An aspartate projects from a helix of the Cro protein, a negative charge amid proline, isoleucine and methionine side chains. That patch, together with the target's N-terminal segment and nearby loops, is where our nanobody sits.

The target sequence is: MSYGLEWQPQGVRNTLATNNIETVAELARFLGVGSSTVYDAFDRNWAGRATPTLIDAMCQKFGIPMSQIVVEPMTKARPKQIRARRAVTVV

The starting nanobody is: QVQLQESGGGVVGPGGSLRLACAFSGRTSGILIVAWFRQTPGEERDFVAAISWRSGSTSYGDFVEGRFTITRDNAKNTVNLQMNFLKPEDTADYYCAAYVSLGYGDYDVYWGQGTQVTVSS

Folding the sequences together gives this model.
Amino acid sequence: MSYGLEWQPQGVRNTLATNNIETVAELARFLGVGSSTVYDAFDRNWAGRATPTLIDAMCQKFGIPMSQIVVEPMTKARPKQIRARRAVTVV
Amino acid sequence: QVQLQESGGGVVGPGGSLRLACAFSGRTSGILIVAWFRQTPGEERDFVAAISWRSGSTSYGDFVEGRFTITRDNAKNTVNLQMNFLKPEDTADYYCAAYVSLGYGDYDVYWGQGTQVTVSS
């Protein structure tokens, strides 16, 4: 498992409301991504781990700072779990 | 796959500055987000800063308090962390991470090896 950024749920919901986006289909169409890409975030009401694909697309398409839609990670790694001496994929 | 190499760490006095760099090599297509984290022995890793690859939009950990700036240098294929007004509390190993698209909304995370920052009293 890897660390990830977390959504700032109120910031996301405010952004969607400002842009008159209420559904998975509307968000997917606006961002130019497939509905499956946004479904889980909508289903969880923007709680939890933020999806890097959506972060990148939302910042680009809404023209907003990343800080409006994500917060610092709630989960931290212990020191012995730093395994990368080089770029290493944790799948 | 993408490979990450941090540099720029060192020892400075309180109030000093350092500039960290994260250099990317290998396959850099698909990078979505680049972030910096820091870690002290026996503690959990703290989020420092992130930048969206395409837009350049940024986010910072609360403890940064305007002192650090993350930027992307397209010419050098690097992401930099300018750290100003350093405090002893900033002493840590600093790691860069790249969040890379696998398609269909999936991603992987690639980590550098870390670079030590020490702010001596």

Every structure and binding effect described here comes from computation, and none has been measured. Residues are numbered sequentially along each chain, not by an antibody scheme.

At the outset, the binder's CDR1 rests on target Pro52 and its neighbours, CDR2 runs from the aspartate, Asp56, across to Ser67, and CDR3 reaches Tyr3 and Pro52. The framework also takes part, notably against target Glu72 and Pro73. Each variant is compared with the reference, the best design so far.

We begin with S55G in CDR2, where the serine only grazes target Asp56, Cys59 and Gln60. This mutation is predicted to disfavor binding. The variant has no reliable placement on the target, and such marginal contacts do not explain the loss. The starting design remains the reference.

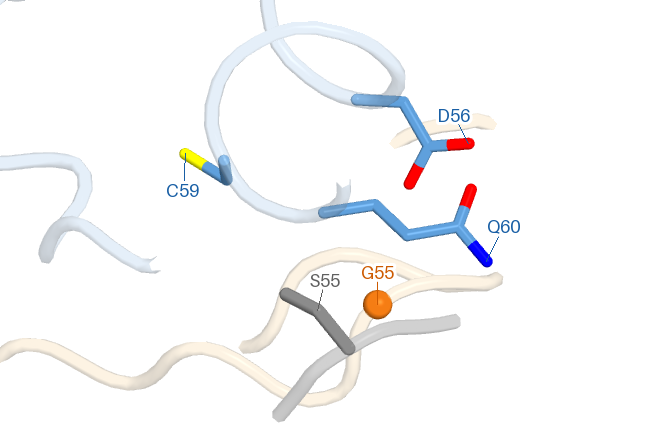
S55G is shown with the old side chain in gray, the new residue in orange, and target Asp56, Cys59 and Gln60 in blue. Each close-up shows one of several predicted models, with close polar atoms joined by dashes; the description keeps to bonds found in a majority of the models.

V109W replaces a CDR3 valine that has no consistent contact with the target. The computed verdict is reduced binding, and the valine stays. There is no trustworthy pose to inspect, but the indole may be too bulky for the space beside the target's N-terminal segment.

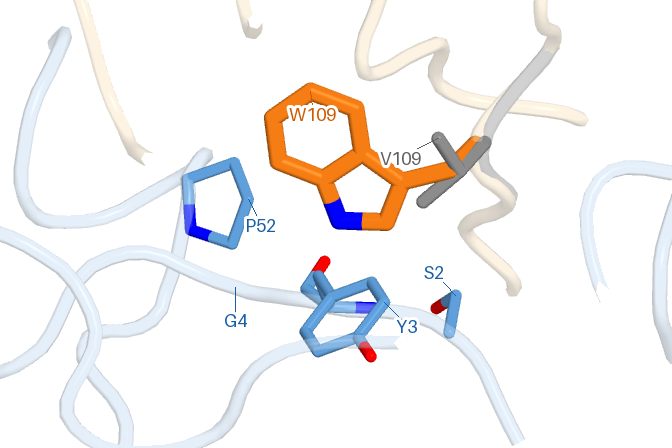
V109W is shown near target Ser2, Tyr3, Gly4 and Pro52.

S59P changes a CDR2 serine that lies against target Met66 and Ser67. The modelled effect is unfavorable for binding, so it is dropped. The complex is left poorly defined. Proline lacks an amide hydrogen and restricts the backbone, which could distort this stretch where it runs alongside the target.

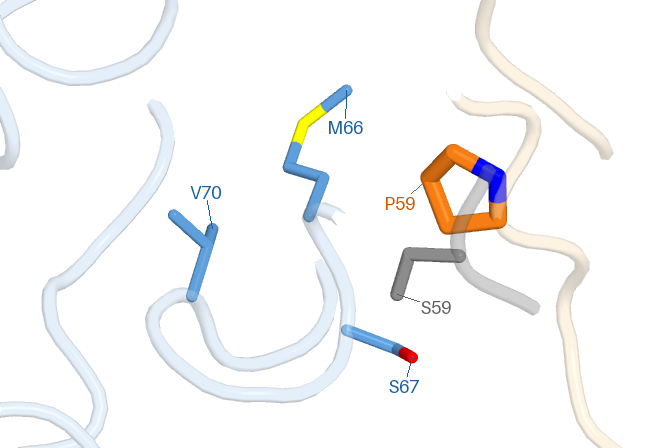
S59P is shown beside target Met66, Ser67 and Val70.

Y99R alters the CDR3 tyrosine that hydrogen-bonds to the backbone of target Tyr3 and leans on Pro52. Predicted affinity after the mutation is reduced, and Tyr99 is retained. No convincing pose emerges; a flexible, charged side chain is presumably a poor substitute for an aromatic ring in these rather nonpolar surroundings.

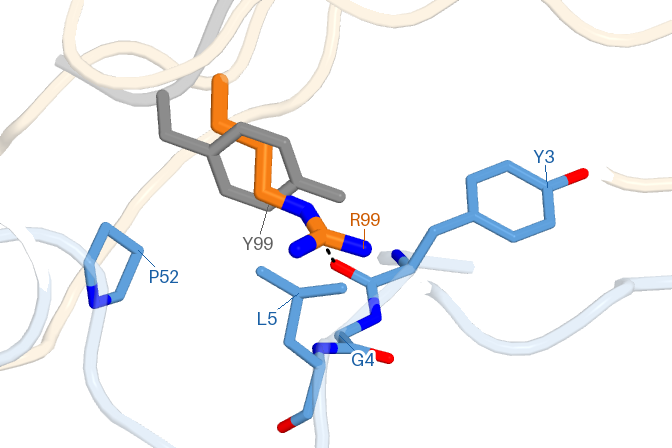
Y99R is shown with target Tyr3, Gly4, Leu5 and Pro52.

V109I returns to the CDR3 valine that lacks a steady partner. This mutation is predicted to favor binding, and the variant becomes the reference. The binder settles into a shifted pose, with Ile109 against target Tyr3. An extra carbon seems enough to reach that ring without the bulk that tryptophan brings, although the shift may contribute too.

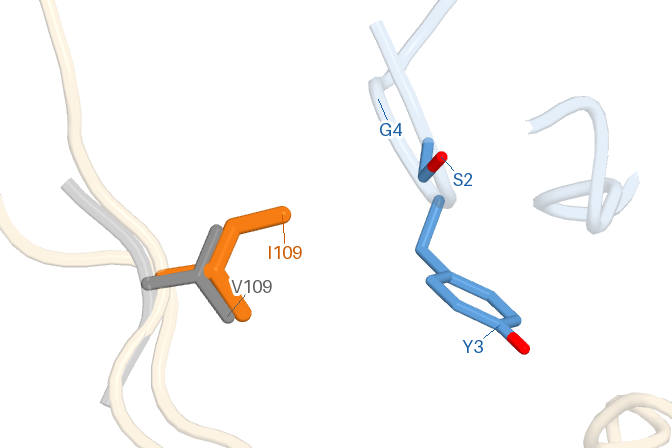
V109I is shown next to target Ser2, Tyr3 and Gly4.

Y107A changes a CDR3 tyrosine that, in this reference, hydrogen-bonds to the backbone of target Leu5 and nestles among Leu5, Arg49 and Pro52. The predicted verdict is weaker binding, so the tyrosine stays. The variant cannot be placed with confidence, probably because a methyl group cannot span the gap between the target's N-terminal segment and its helix as the ring does.

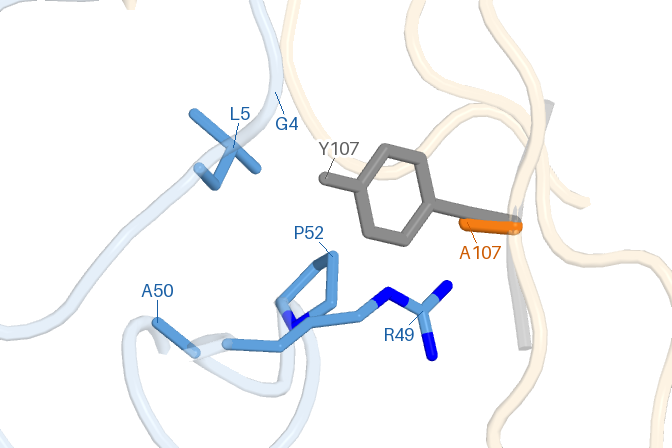
Y107A is shown among target Leu5, Arg49, Ala50 and Pro52.

S52K puts a lysine in place of the CDR2 serine that hydrogen-bonds to target Asp56. The computed effect is strongly unfavorable for binding, and the reference stands. One might expect a salt bridge, but no dependable pose appears. The serine already reaches the carboxylate, so lysine likely overshoots it and crowds the nonpolar residues nearby.

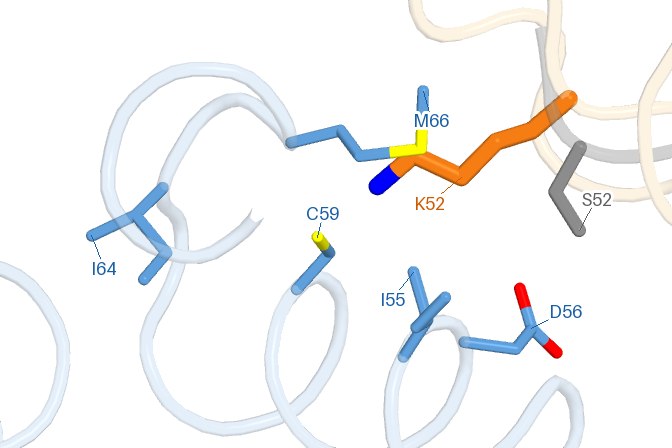
S52K is shown with target Ile55, Asp56, Cys59, Ile64 and Met66.

S52T puts a threonine in place of the same serine, the partner of target Asp56. Predicted affinity improves, and the reference now carries both V109I and S52T. Thr52 preserves the hydrogen bond and adds packing against target Asp56 and Met66, although binder Ser57 loses a hydrogen bond to the Met66 backbone. The position appears to suit a short side chain with a hydroxyl, with room for an added methyl.

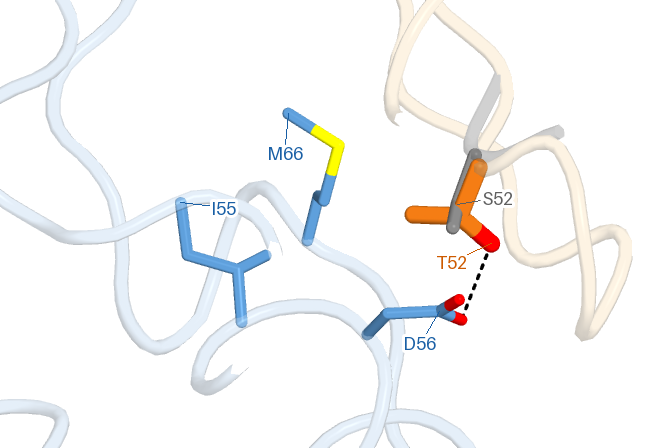
S52T is shown with target Ile55, Asp56 and Met66.

I33K changes the CDR1 isoleucine that sits against target Pro52, Ile55 and Met66. This mutation is predicted to disfavor binding heavily and is not kept. The binder finds no well-defined position. These partners are all nonpolar, so lysine would probably have to shed water with nothing to compensate its charge.

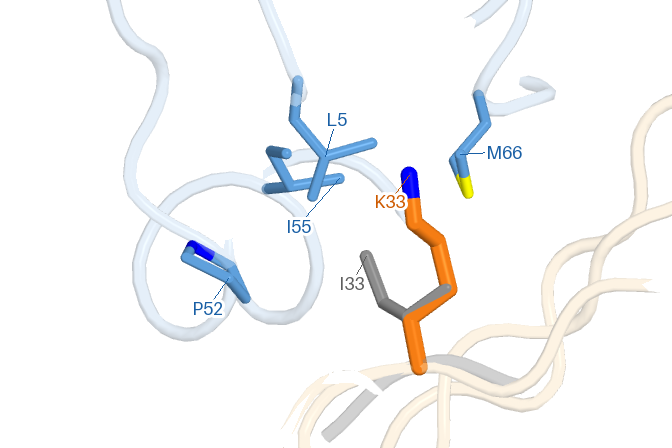
I33K is shown facing target Leu5, Pro52, Ile55 and Met66.

Y99L revisits binder Tyr99, which now touches target Leu5 while still bonding to the Tyr3 backbone. The computed verdict is greatly reduced binding, leaving the reference as it is. The pose is uncertain, but the result suggests that hydrophobicity alone is insufficient: leucine has neither the flat ring nor the hydroxyl at its tip.

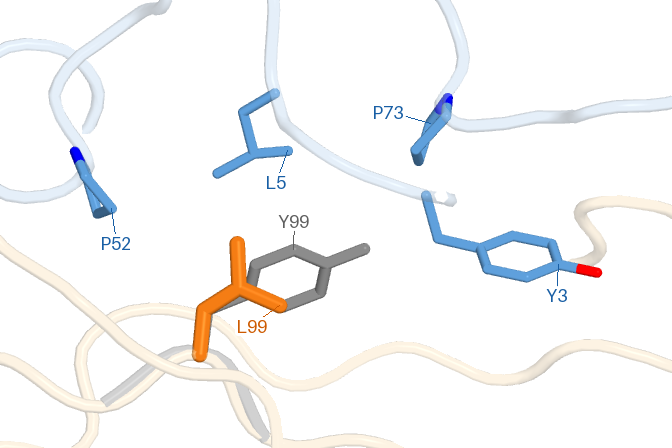
Y99L is shown with target Tyr3, Leu5, Pro52 and Pro73.

D108I replaces a CDR3 aspartate that just brushes target Met1. The modelled effect is unfavorable for binding, and Asp108 stays. The isoleucine finds no lasting partner. Binder Arg54 gains a salt bridge to target Asp56, but binder Tyr107 comes away from Met1 and Leu5, and binder Ile33 from Met66. The cost therefore looks indirect, perhaps through a change in how the loop presents Tyr107.

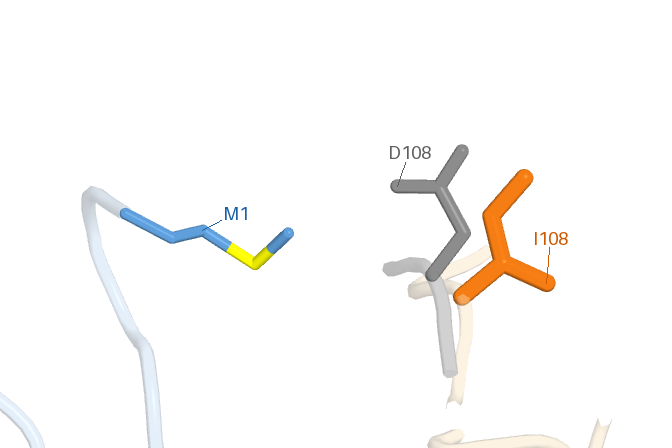
D108I is shown near target Met1.

Y99G exchanges the tyrosine that meets target Tyr3 and Leu5 for glycine. Predicted affinity falls sharply, and the mutation is discarded. Gly99 scarcely reaches target Pro52, and the binder moves. Its Leu32, Phe47 and Thr52 pick up target Asp56, Leu5 and Cys59 respectively, while its Phe37 loses Pro73 and its Glu44 loses Thr75. The new contacts apparently cannot make up for the missing tyrosine and the framework contacts that go with it.

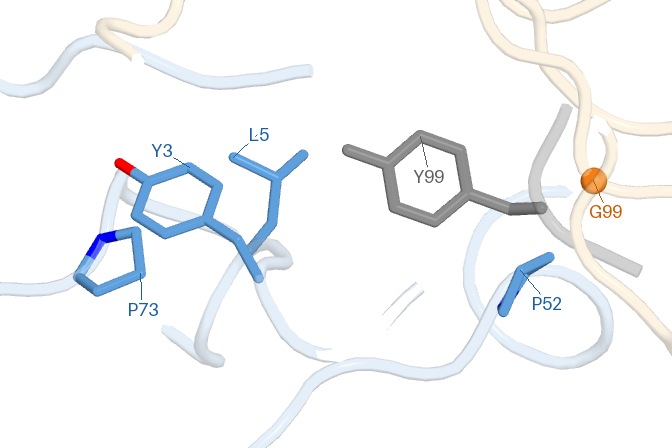
Y99G is shown amid target Tyr3, Leu5, Pro52 and Pro73.

Y99V substitutes valine for that same tyrosine, with its bond to the target's Tyr3 backbone and its contact with Leu5. This mutation is predicted to disfavor binding strongly, so Tyr99 remains. No credible pose results. A short, branched side chain presumably can neither fill the ring's space nor replace its hydrogen bond, in keeping with the other substitutions here.

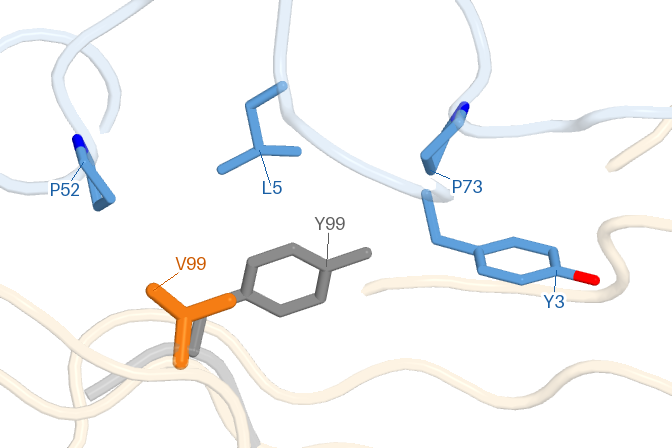
Y99V is shown alongside target Tyr3, Leu5, Pro52 and Pro73.

R54Y changes a CDR2 arginine that makes only glancing contact with target Asp56 in the reference. The computed verdict is essentially unchanged binding, and the arginine is kept. Tyr54 hydrogen-bonds to Asp56 through its backbone, while binder Glu44 loses its hydrogen bond to target Thr75 and binder Thr52 its contact with Met66. The gain and losses may roughly cancel, and the side chain itself seems to matter little.

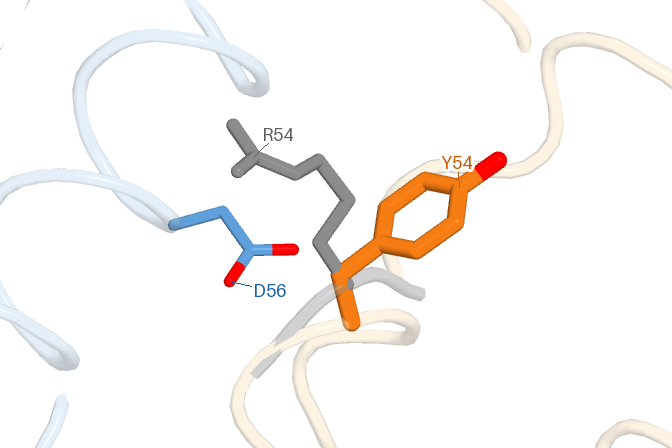
R54Y is shown beside target Asp56.

S55G now comes up on the reference carrying V109I and S52T. Here binder Ser55 hydrogen-bonds to target Asp56 through both backbone and side chain, and rests against Gln60. The predicted effect is favorable for binding, and the mutation joins the reference. The pose shifts, and the Gly55 backbone bonds to both Asp56 and Gln60. Binder Thr58 gains a backbone-to-backbone hydrogen bond with target Met66, while binder Ser57 gives up its bond to the Ile64 backbone.

Glycine's flexibility may let the turn fit the helix more closely. Since the same mutation fares worse in the starting design, the benefit seems to depend on V109I, S52T or both.

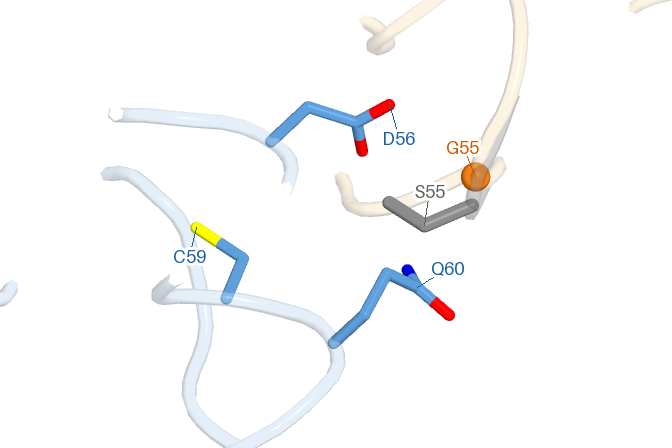
S55G is shown with target Asp56, Cys59 and Gln60.

G56N alters the neighbouring CDR2 glycine, which lies at the edge of contact with target Gln60. Predicted affinity is much reduced, so Gly56 stays. The asparagine hydrogen-bonds to Gln60, binder Arg54 gains a salt bridge to target Asp56 and a hydrogen bond to Gln60, and binder Ile33 meets Ile55. However, binder Thr52 loses its hydrogen bond and packing with Asp56, and Gly55 loses its backbone bond to it. That close fit around the aspartate is probably worth more than the contacts replacing it.

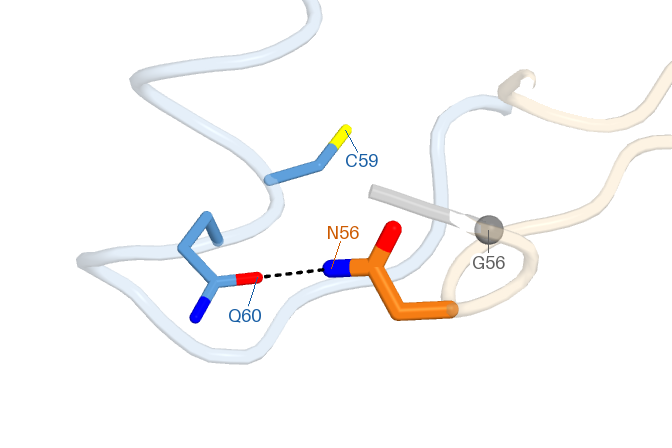
G56N is shown next to target Cys59 and Gln60.

The best design overall carries S52T, S55G and V109I. It is predicted to bind far better than the starting nanobody, with moderate confidence in the modelled interface.

Its sequence is: QVQLQESGGGVVGPGGSLRLACAFSGRTSGILIVAWFRQTPGEERDFVAAITWRGGSTSYGDFVEGRFTITRDNAKNTVNLQMNFLKPEDTADYYCAAYVSLGYGDYDIYWGQGTQVTVSS

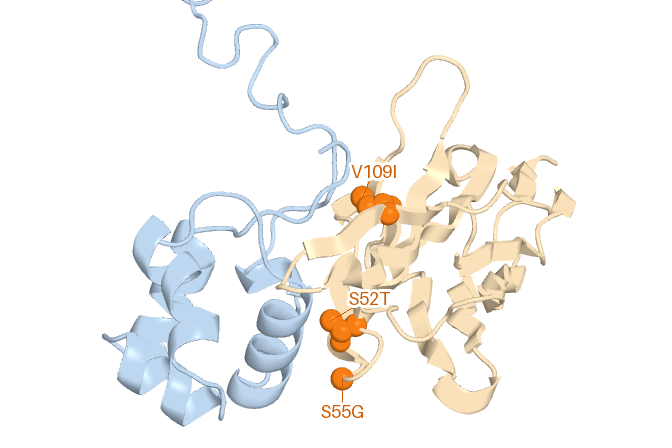
The whole final complex is shown with the target in pale blue, the binder in pale orange, and the side chains that differ from the start as orange spheres.

Around target Asp56, the predictions favor a compact CDR2 that offers short-range hydrogen bonds: threonine at binder position 52, glycine at 56 and, once Thr52 and Ile109 are present, glycine at 55. They disfavor lysine at 52, asparagine at 56 and proline at 59. Answering the aspartate with a positive charge is not enough, since both variants that gain the Arg54 salt bridge fare worse overall.

Around target Pro52 and the N-terminal segment, the predictions favor nonpolar and aromatic side chains of a particular size. That means isoleucine rather than lysine at binder position 33, isoleucine rather than valine or tryptophan at 109, and tyrosines at 99 and 107, which combine packing with hydrogen bonds to the target's backbone. Framework Phe37, Arg45, Phe47 and Trp111 complete the surface against target Tyr3 and Pro73, though no variant tests them. The changes to avoid on this side are trading either tyrosine for something smaller, putting a positive charge at 33 or 99, and replacing Asp108 with isoleucine, even though that aspartate hardly meets the target.